# Reshaping a nanobody against a DUF3072 protein

An arginine on a target helix, paired with a nanobody aspartate, marked one edge of a site that combined nonpolar helical surface with a charged loop. The target was a DUF3072 domain-containing protein from *Pseudolabrys taiwanensis*. Every structure and outcome described here was computed, and none was measured.

Target sequence: MTTSDSTKGGPDAILSTGADAPMSEDQERTLRELSKDAREPEAFSRALTQTEAARRITVLRAKLKLMSEPPHTA

Starting nanobody: QVQLQESGGGLVQAGGSLRLSCAASGSIFDVLIMGWYRQAPGKQRELVAHSLSEDVTRYADSVKGRFTISRDNAKNTVYLQMNSLKPEDTAVYYCNALILDRGGRPGAYWGQGTQVTVSS

The predicted pose of the binder on its target:
Amino acid sequence: MTTSDSTKGGPDAILSTGADAPMSEDQERTLRELSKDAREPEAFSRALTQTEAARRITVLRAKLKLMSEPPHTA
Amino acid sequence: QVQLQESGGGLVQAGGSLRLSCAASGSIFDVLIMGWYRQAPGKQRELVAHSLSEDVTRYADSVKGRFTISRDNAKNTVYLQMNSLKPEDTAVYYCNALILDRGGRPGAYWGQGTQVTVSS
């Protein structure tokens, strides 16, 4: 129980989370769902850092919101 | 505003190669996805390949092992190297990109298309 000061909202106190920090459980769940929904199965990996996972989550959300299916073939 | 410009299409004999290029220009902060779709007459437009990151690319099954996508992020340009071309690859190839503009707003963009014709 190390959260005696409950000040949240983007603390810089997490300075040990570098490129090697593994993605969180929340990121893993989110990325798994987004990779399936966006039809990007290769975007999911269990070996991602938090930085890489966050970027891929951002990209996939933008894809789902903004990239419509191509026009129907005639 | 952001614009996509394709080049590199043309006529080639079966077994030959072509390299397509697509350059993005305009109010660009970051390019999130770049890639290629194609559409043959009477067919649905289909994904050929796209790149979400250096390590994440996706290819249509029909082109795996023959086509290679690559990106030059300094030039906001994506390339499609097409080897061992078949008549079935004949189509209009469209560049497609998901781009953050200078205001940080994401948008989806399409090029005008470039014709690739593979003769048997």

Numbering runs sequentially along each chain, without an antibody scheme. Initially, the binder's CDR1 loop met target Arg55, Val59 and Lys63, CDR2 reached Arg39, Glu40 and Ala43, and CDR3 lay against Leu66. Each candidate was made by editing the binder of the current lead, at first the starting design.

## Leucine 98 to glutamine

Leucine 98 to glutamine probably left the binder holding the target less tightly. This CDR3 leucine had packed against target Ala62, Lys63, Leu66 and Met67, and the candidate had no reliable pose. In this background, a polar amide may have replaced that packing poorly.

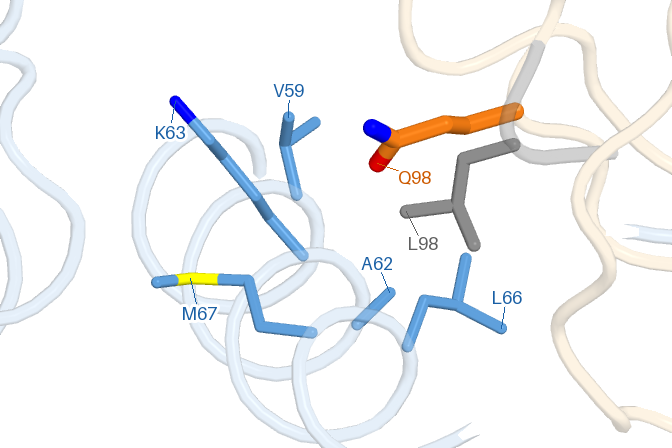
Leucine 98 to glutamine (old side chain gray, new orange) beside target Ala62, Lys63, Leu66 and Met67 (blue). Here and below, any dashes link polar atoms that lie close in one sampled model; only those that persist from model to model count as bonds in the text.

## Valine 31 to glutamate, leucine 32 to isoleucine, isoleucine 33 to valine, leucine 52 to histidine

When these edits were introduced, the predicted complex was weaker. Binder Ile33 had covered target Val59 and Lys63, and binder Leu52 had met Glu40 and Val59, while the other two positions only grazed the helix. No dependable pose emerged, possibly because the nonpolar cover over Val59 had thinned.

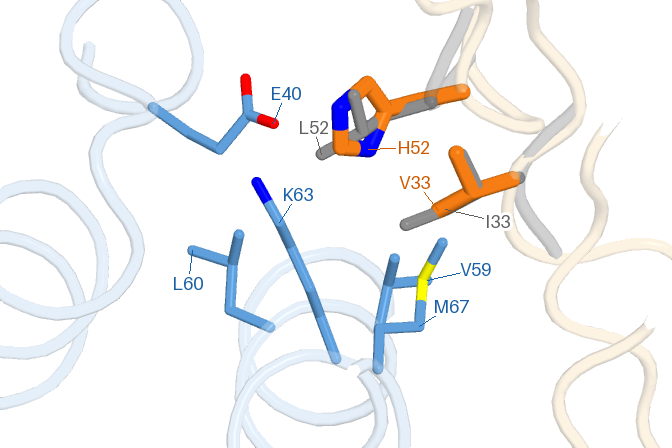
Leucine 52 to histidine and isoleucine 33 to valine, overlaid on the earlier pose near target Glu40, Val59 and Lys63.

## Leucine 32 to tyrosine

Relative to the current lead, leucine 32 to tyrosine strengthened the predicted association. The CDR1 leucine had only brushed the target, whereas tyrosine packed against its Thr58, Val59 and Ala62. The broad ring plausibly reached helical surface that leucine could not cover. This candidate became the lead.

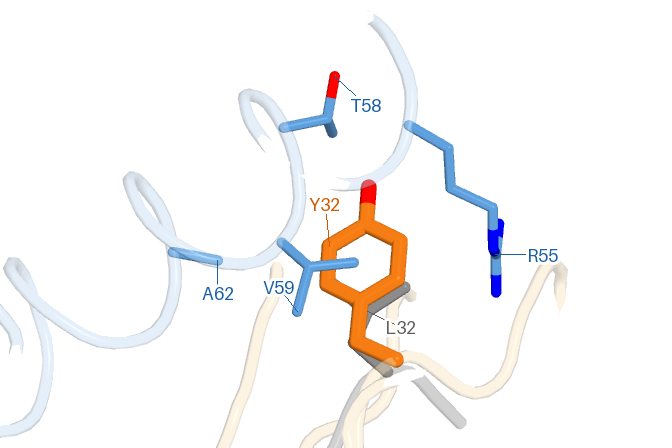
Leucine 32 to tyrosine beside target Arg55, Thr58, Val59 and Ala62.

## Leucine 52 to tyrosine, serine 53 to tryptophan, valine 56 to serine, arginine 58 to serine

These CDR2 edits were predicted to hurt binding severely. Binder Leu52 and Val56 had packed on the target's Glu40, Glu42 and Ala43, and binder Arg58 had hydrogen-bonded to the backbone of target Arg39. The candidate could not be placed reliably, perhaps because it added bulk while removing those supports.

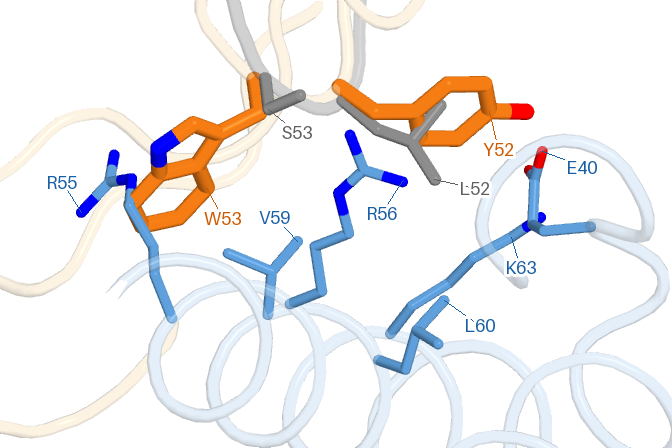
Leucine 52 to tyrosine and serine 53 to tryptophan, overlaid on the earlier pose near target Glu40, Arg56 and Val59.

## Aspartate 30 to serine, valine 31 to proline, tyrosine 32 to leucine, arginine 105 to aspartate

With these edits in place, modelled binding was far weaker, with no credible pose. Target Arg55 had formed a salt bridge with binder Asp30 and a hydrogen bond with the backbone of binder Val31. Serine lacks the charge, proline constrains the backbone, and the ring at position 32 was removed too. Binder Arg105 had made no steady contact.

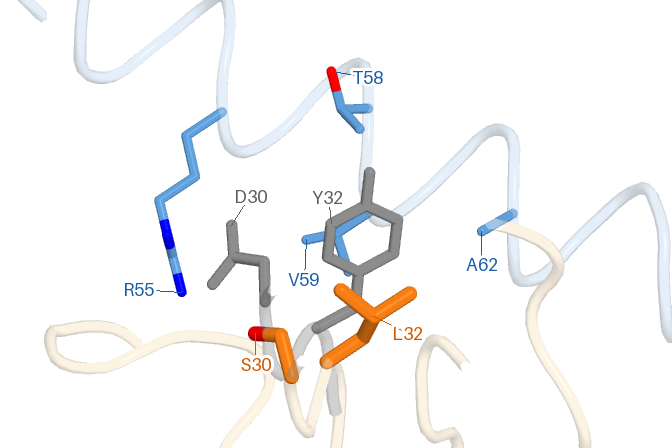
Tyrosine 32 to leucine and aspartate 30 to serine beside target Arg55, Thr58, Val59 and Ala62.

## Aspartate 30 to glycine, glutamate 54 to aspartate, threonine 57 to alanine, arginine 58 to asparagine

Once these edits were in the sequence, expected affinity was much lower. Binder Glu54 and Thr57 had made little or no contact, so the likelier costs were the salt bridge to target Arg55 and the hydrogen bond to target Arg39. No trustworthy pose remained.

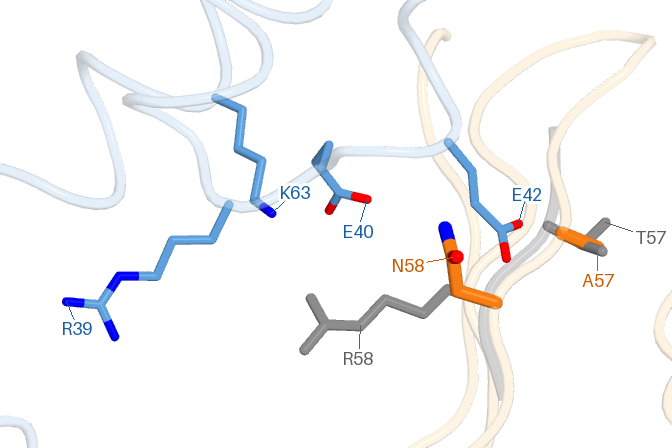
Arginine 58 to asparagine and threonine 57 to alanine, overlaid on the earlier pose near target Arg39, Glu40 and Glu42.

## Serine 53 to tyrosine, proline 106 to threonine

This pair probably left the binder less tightly bound. Binder Ser53 had grazed target Arg56, and tyrosine instead packed on target Arg55. In CDR3, threonine touched the helix only lightly, as proline had. These contacts did not explain the decline.

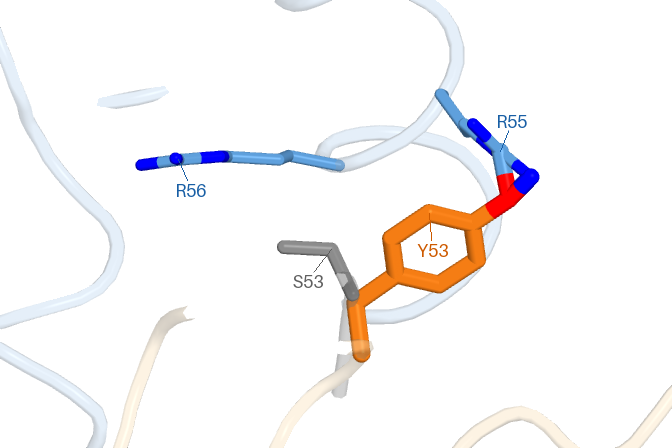
Serine 53 to tyrosine beside target Arg55 and Arg56.

## Serine 53 to alanine, threonine 57 to arginine, leucine 98 to glutamine, proline 106 to leucine

When these edits were introduced, the modelled complex was tighter, and all were carried forward. Binder Leu106 packed on target Ala62 and Leu66, where proline had only skimmed Ala62. Binder Gln98 retained Lys63 and Leu66 but gave up Ala62; Ala53 still grazed target Arg56, and Arg57 had no steady partner.

Elsewhere, binder Leu52 gained target Leu60, and binder Asp55 formed a salt bridge with target Arg56. No single edit could be credited, although Leu106 may have compensated for the glutamine, which had been unfavorable alone.

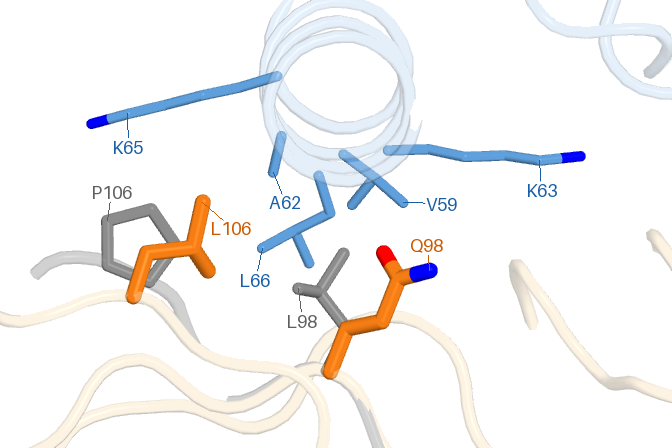
Leucine 98 to glutamine and proline 106 to leucine beside target Ala62, Lys63 and Leu66.

## Aspartate 30 to threonine

Relative to the current lead, aspartate 30 to threonine greatly weakened the predicted association. Neutral threonine could not reproduce the salt bridge to target Arg55, and no convincing pose was found. As a lone edit, it suggested that this charge pair anchored CDR1.

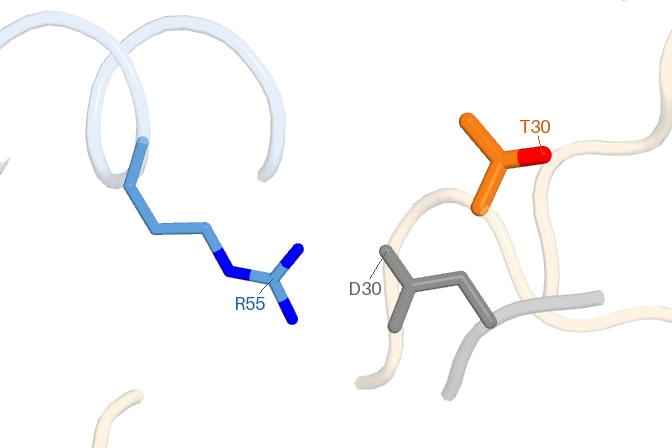
Aspartate 30 to threonine, overlaid on the earlier pose near target Arg55.

## Leucine 52 to glutamate

Leucine 52 to glutamate was predicted to harm binding greatly. The leucine had nestled among target Glu40, Ala43, Val59 and Leu60. A carboxylate there would probably be partly buried and repelled by Glu40, consistent with the absence of a reliable pose.

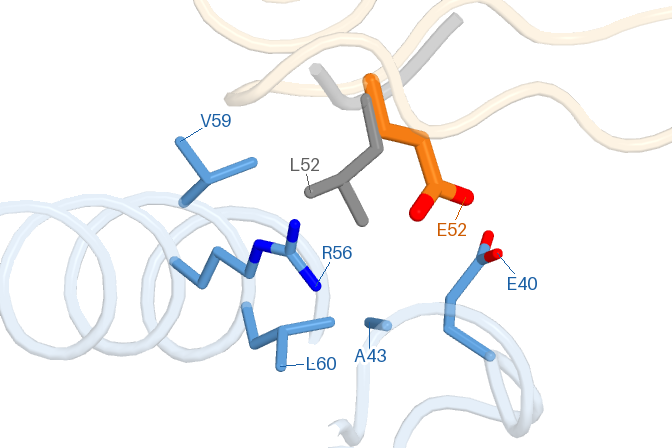
Leucine 52 to glutamate, overlaid on the earlier pose near target Glu40, Ala43, Val59 and Leu60.

## Valine 56 to leucine, arginine 58 to leucine, glycine 107 to serine, alanine 108 to leucine

With these edits in place, computed binding was far weaker and the pose uncertain. Leucine could not supply binder Arg58's hydrogen bond to target Arg39. The other edits enlarged residues lying against target Glu42, Ala43 or Leu66, so crowding may have contributed.

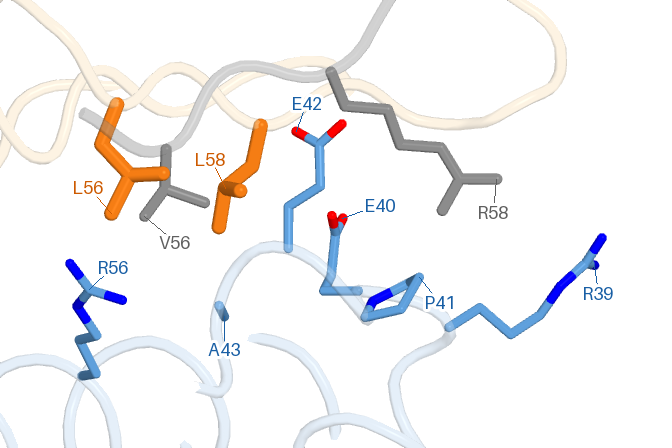
Valine 56 to leucine and arginine 58 to leucine beside target Arg39, Glu40, Glu42 and Ala43.

## Isoleucine 33 to glutamate, leucine 106 to phenylalanine

Once this pair was in the sequence, predicted affinity fell sharply, and no dependable pose remained. Binder Ile33 had packed on target Val59 and Lys63, and binder Leu106 on Ala62 and Leu66. Placing a charge against Val59 may have outweighed any attraction to Lys63, though the ring could also have contributed.

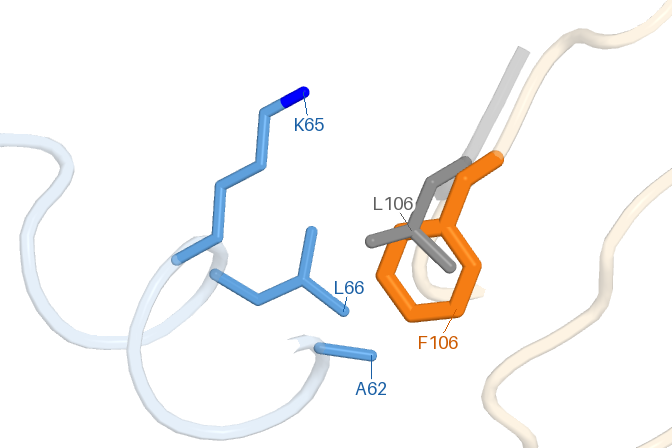
Leucine 106 to phenylalanine, overlaid on the earlier pose near target Ala62, Lys65 and Leu66.

## Aspartate 30 to serine, valine 31 to threonine, glutamine 98 to leucine, leucine 106 to phenylalanine

These edits probably left the binder far less tightly bound. The pose shifted, and binder positions 30 and 31 both lost target Arg55. Binder Leu98 now packed on target Val59, Ala62 and Met67, and Phe106 on Thr58 and Ala62. Binder Ala108 gained Leu66, but Tyr32 lost Ala62 and Leu52 lost Leu60. The new packing apparently could not offset these losses.

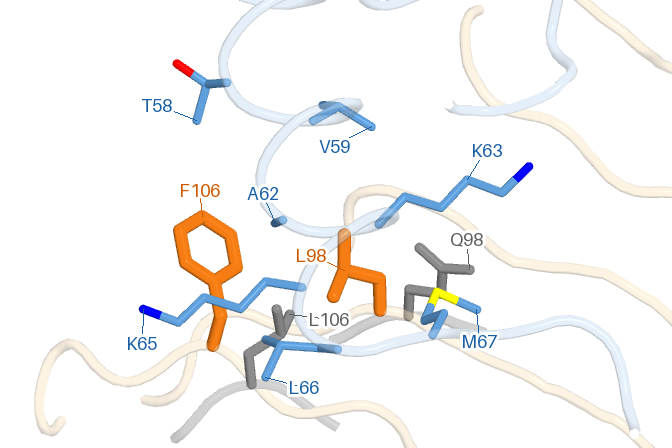
Glutamine 98 to leucine and leucine 106 to phenylalanine beside target Thr58, Val59, Ala62 and Met67.

## Valine 31 to glutamate, glutamine 98 to tyrosine

When this pair was introduced, the predicted complex was much weaker and lacked a credible pose. Binder Val31 had bonded to target Arg55 through its backbone, which an acidic side chain need not improve. Tyrosine may have been too bulky where binder Gln98 had met target Lys63 and Leu66.

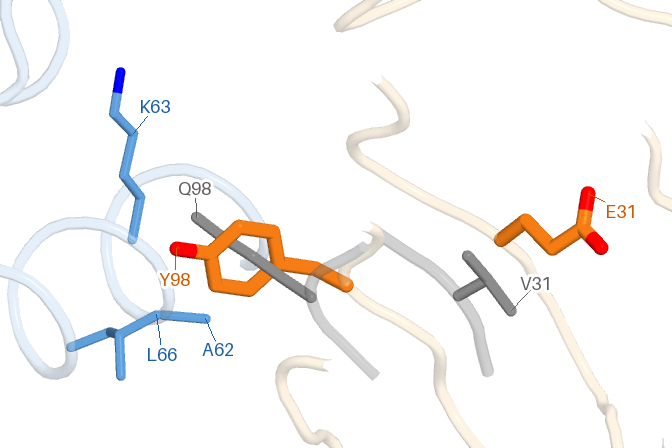
Glutamine 98 to tyrosine and valine 31 to glutamate, with target Ala62, Lys63 and Leu66.

## Phenylalanine 29 to serine, alanine 108 to asparagine

Relative to the current lead, this pair strengthened the modelled association, and both edits were kept. Binder Asn108 packed on target Leu66, which alanine had only grazed, and binder Leu106 gained target Lys65. Position 29 made no steady contact before or after, although an indirect effect on CDR1 remained possible.

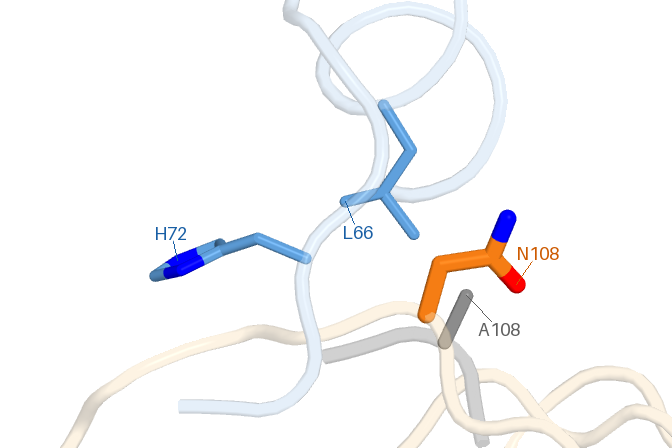
Alanine 108 to asparagine beside target Leu66 and His72.

## Leucine 106 to phenylalanine

Leucine 106 to phenylalanine was predicted to hurt binding. The ring retained target Ala62 and Leu66 but lost Lys65, and binder Tyr32 no longer packed on target Arg55. Branched leucine seemingly fitted this surface better than a flat ring.

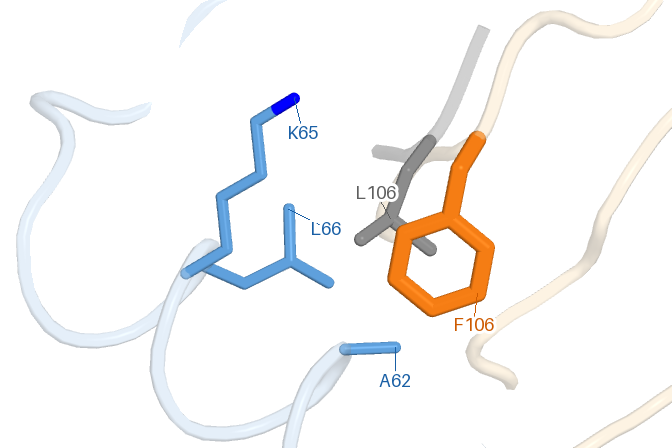
Leucine 106 to phenylalanine beside target Ala62, Lys65 and Leu66.

## What the predictions favored

The best design combined Ser29, Tyr32, Ala53, Arg57, Gln98, Leu106 and Asn108. Its predicted binding was far stronger than that of the start, with moderate confidence in the modelled interface.

Final nanobody: QVQLQESGGGLVQAGGSLRLSCAASGSISDVYIMGWYRQAPGKQRELVAHSLAEDVRRYADSVKGRFTISRDNAKNTVYLQMNSLKPEDTAVYYCNAQILDRGGRLGNYWGQGTQVTVSS

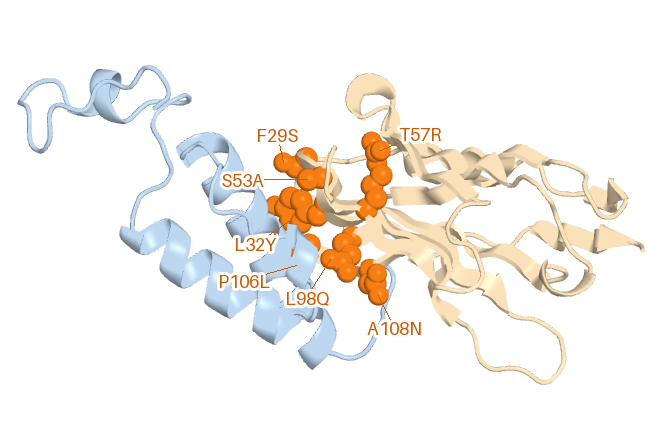
The final complex, with the target pale blue, the binder pale orange and side chains differing from the start as orange spheres.

The predictions favored a nonpolar core with polar anchors around it. In CDR1, this meant Asp30 for target Arg55, aromatic Tyr32 across target Thr58, Val59 and Ala62, and aliphatic Ile33 over Val59. In CDR2, Leu52 and Val56 supplied packing, while binder His50 and Arg58 engaged target Glu40, Arg58 also bonded to the Arg39 backbone, and binder Asp55 paired with target Arg56. In CDR3, medium-sized Gln98, Leu106 and Asn108 gathered around target Leu66, although the glutamine was favored only alongside other edits.

The clearest changes to avoid were neutralizing binder position 30, placing an acid at 52 and putting phenylalanine at 106. Acids at binder positions 31 or 33 and replacement of binder Arg58 were also disfavored, but were tested only in combination.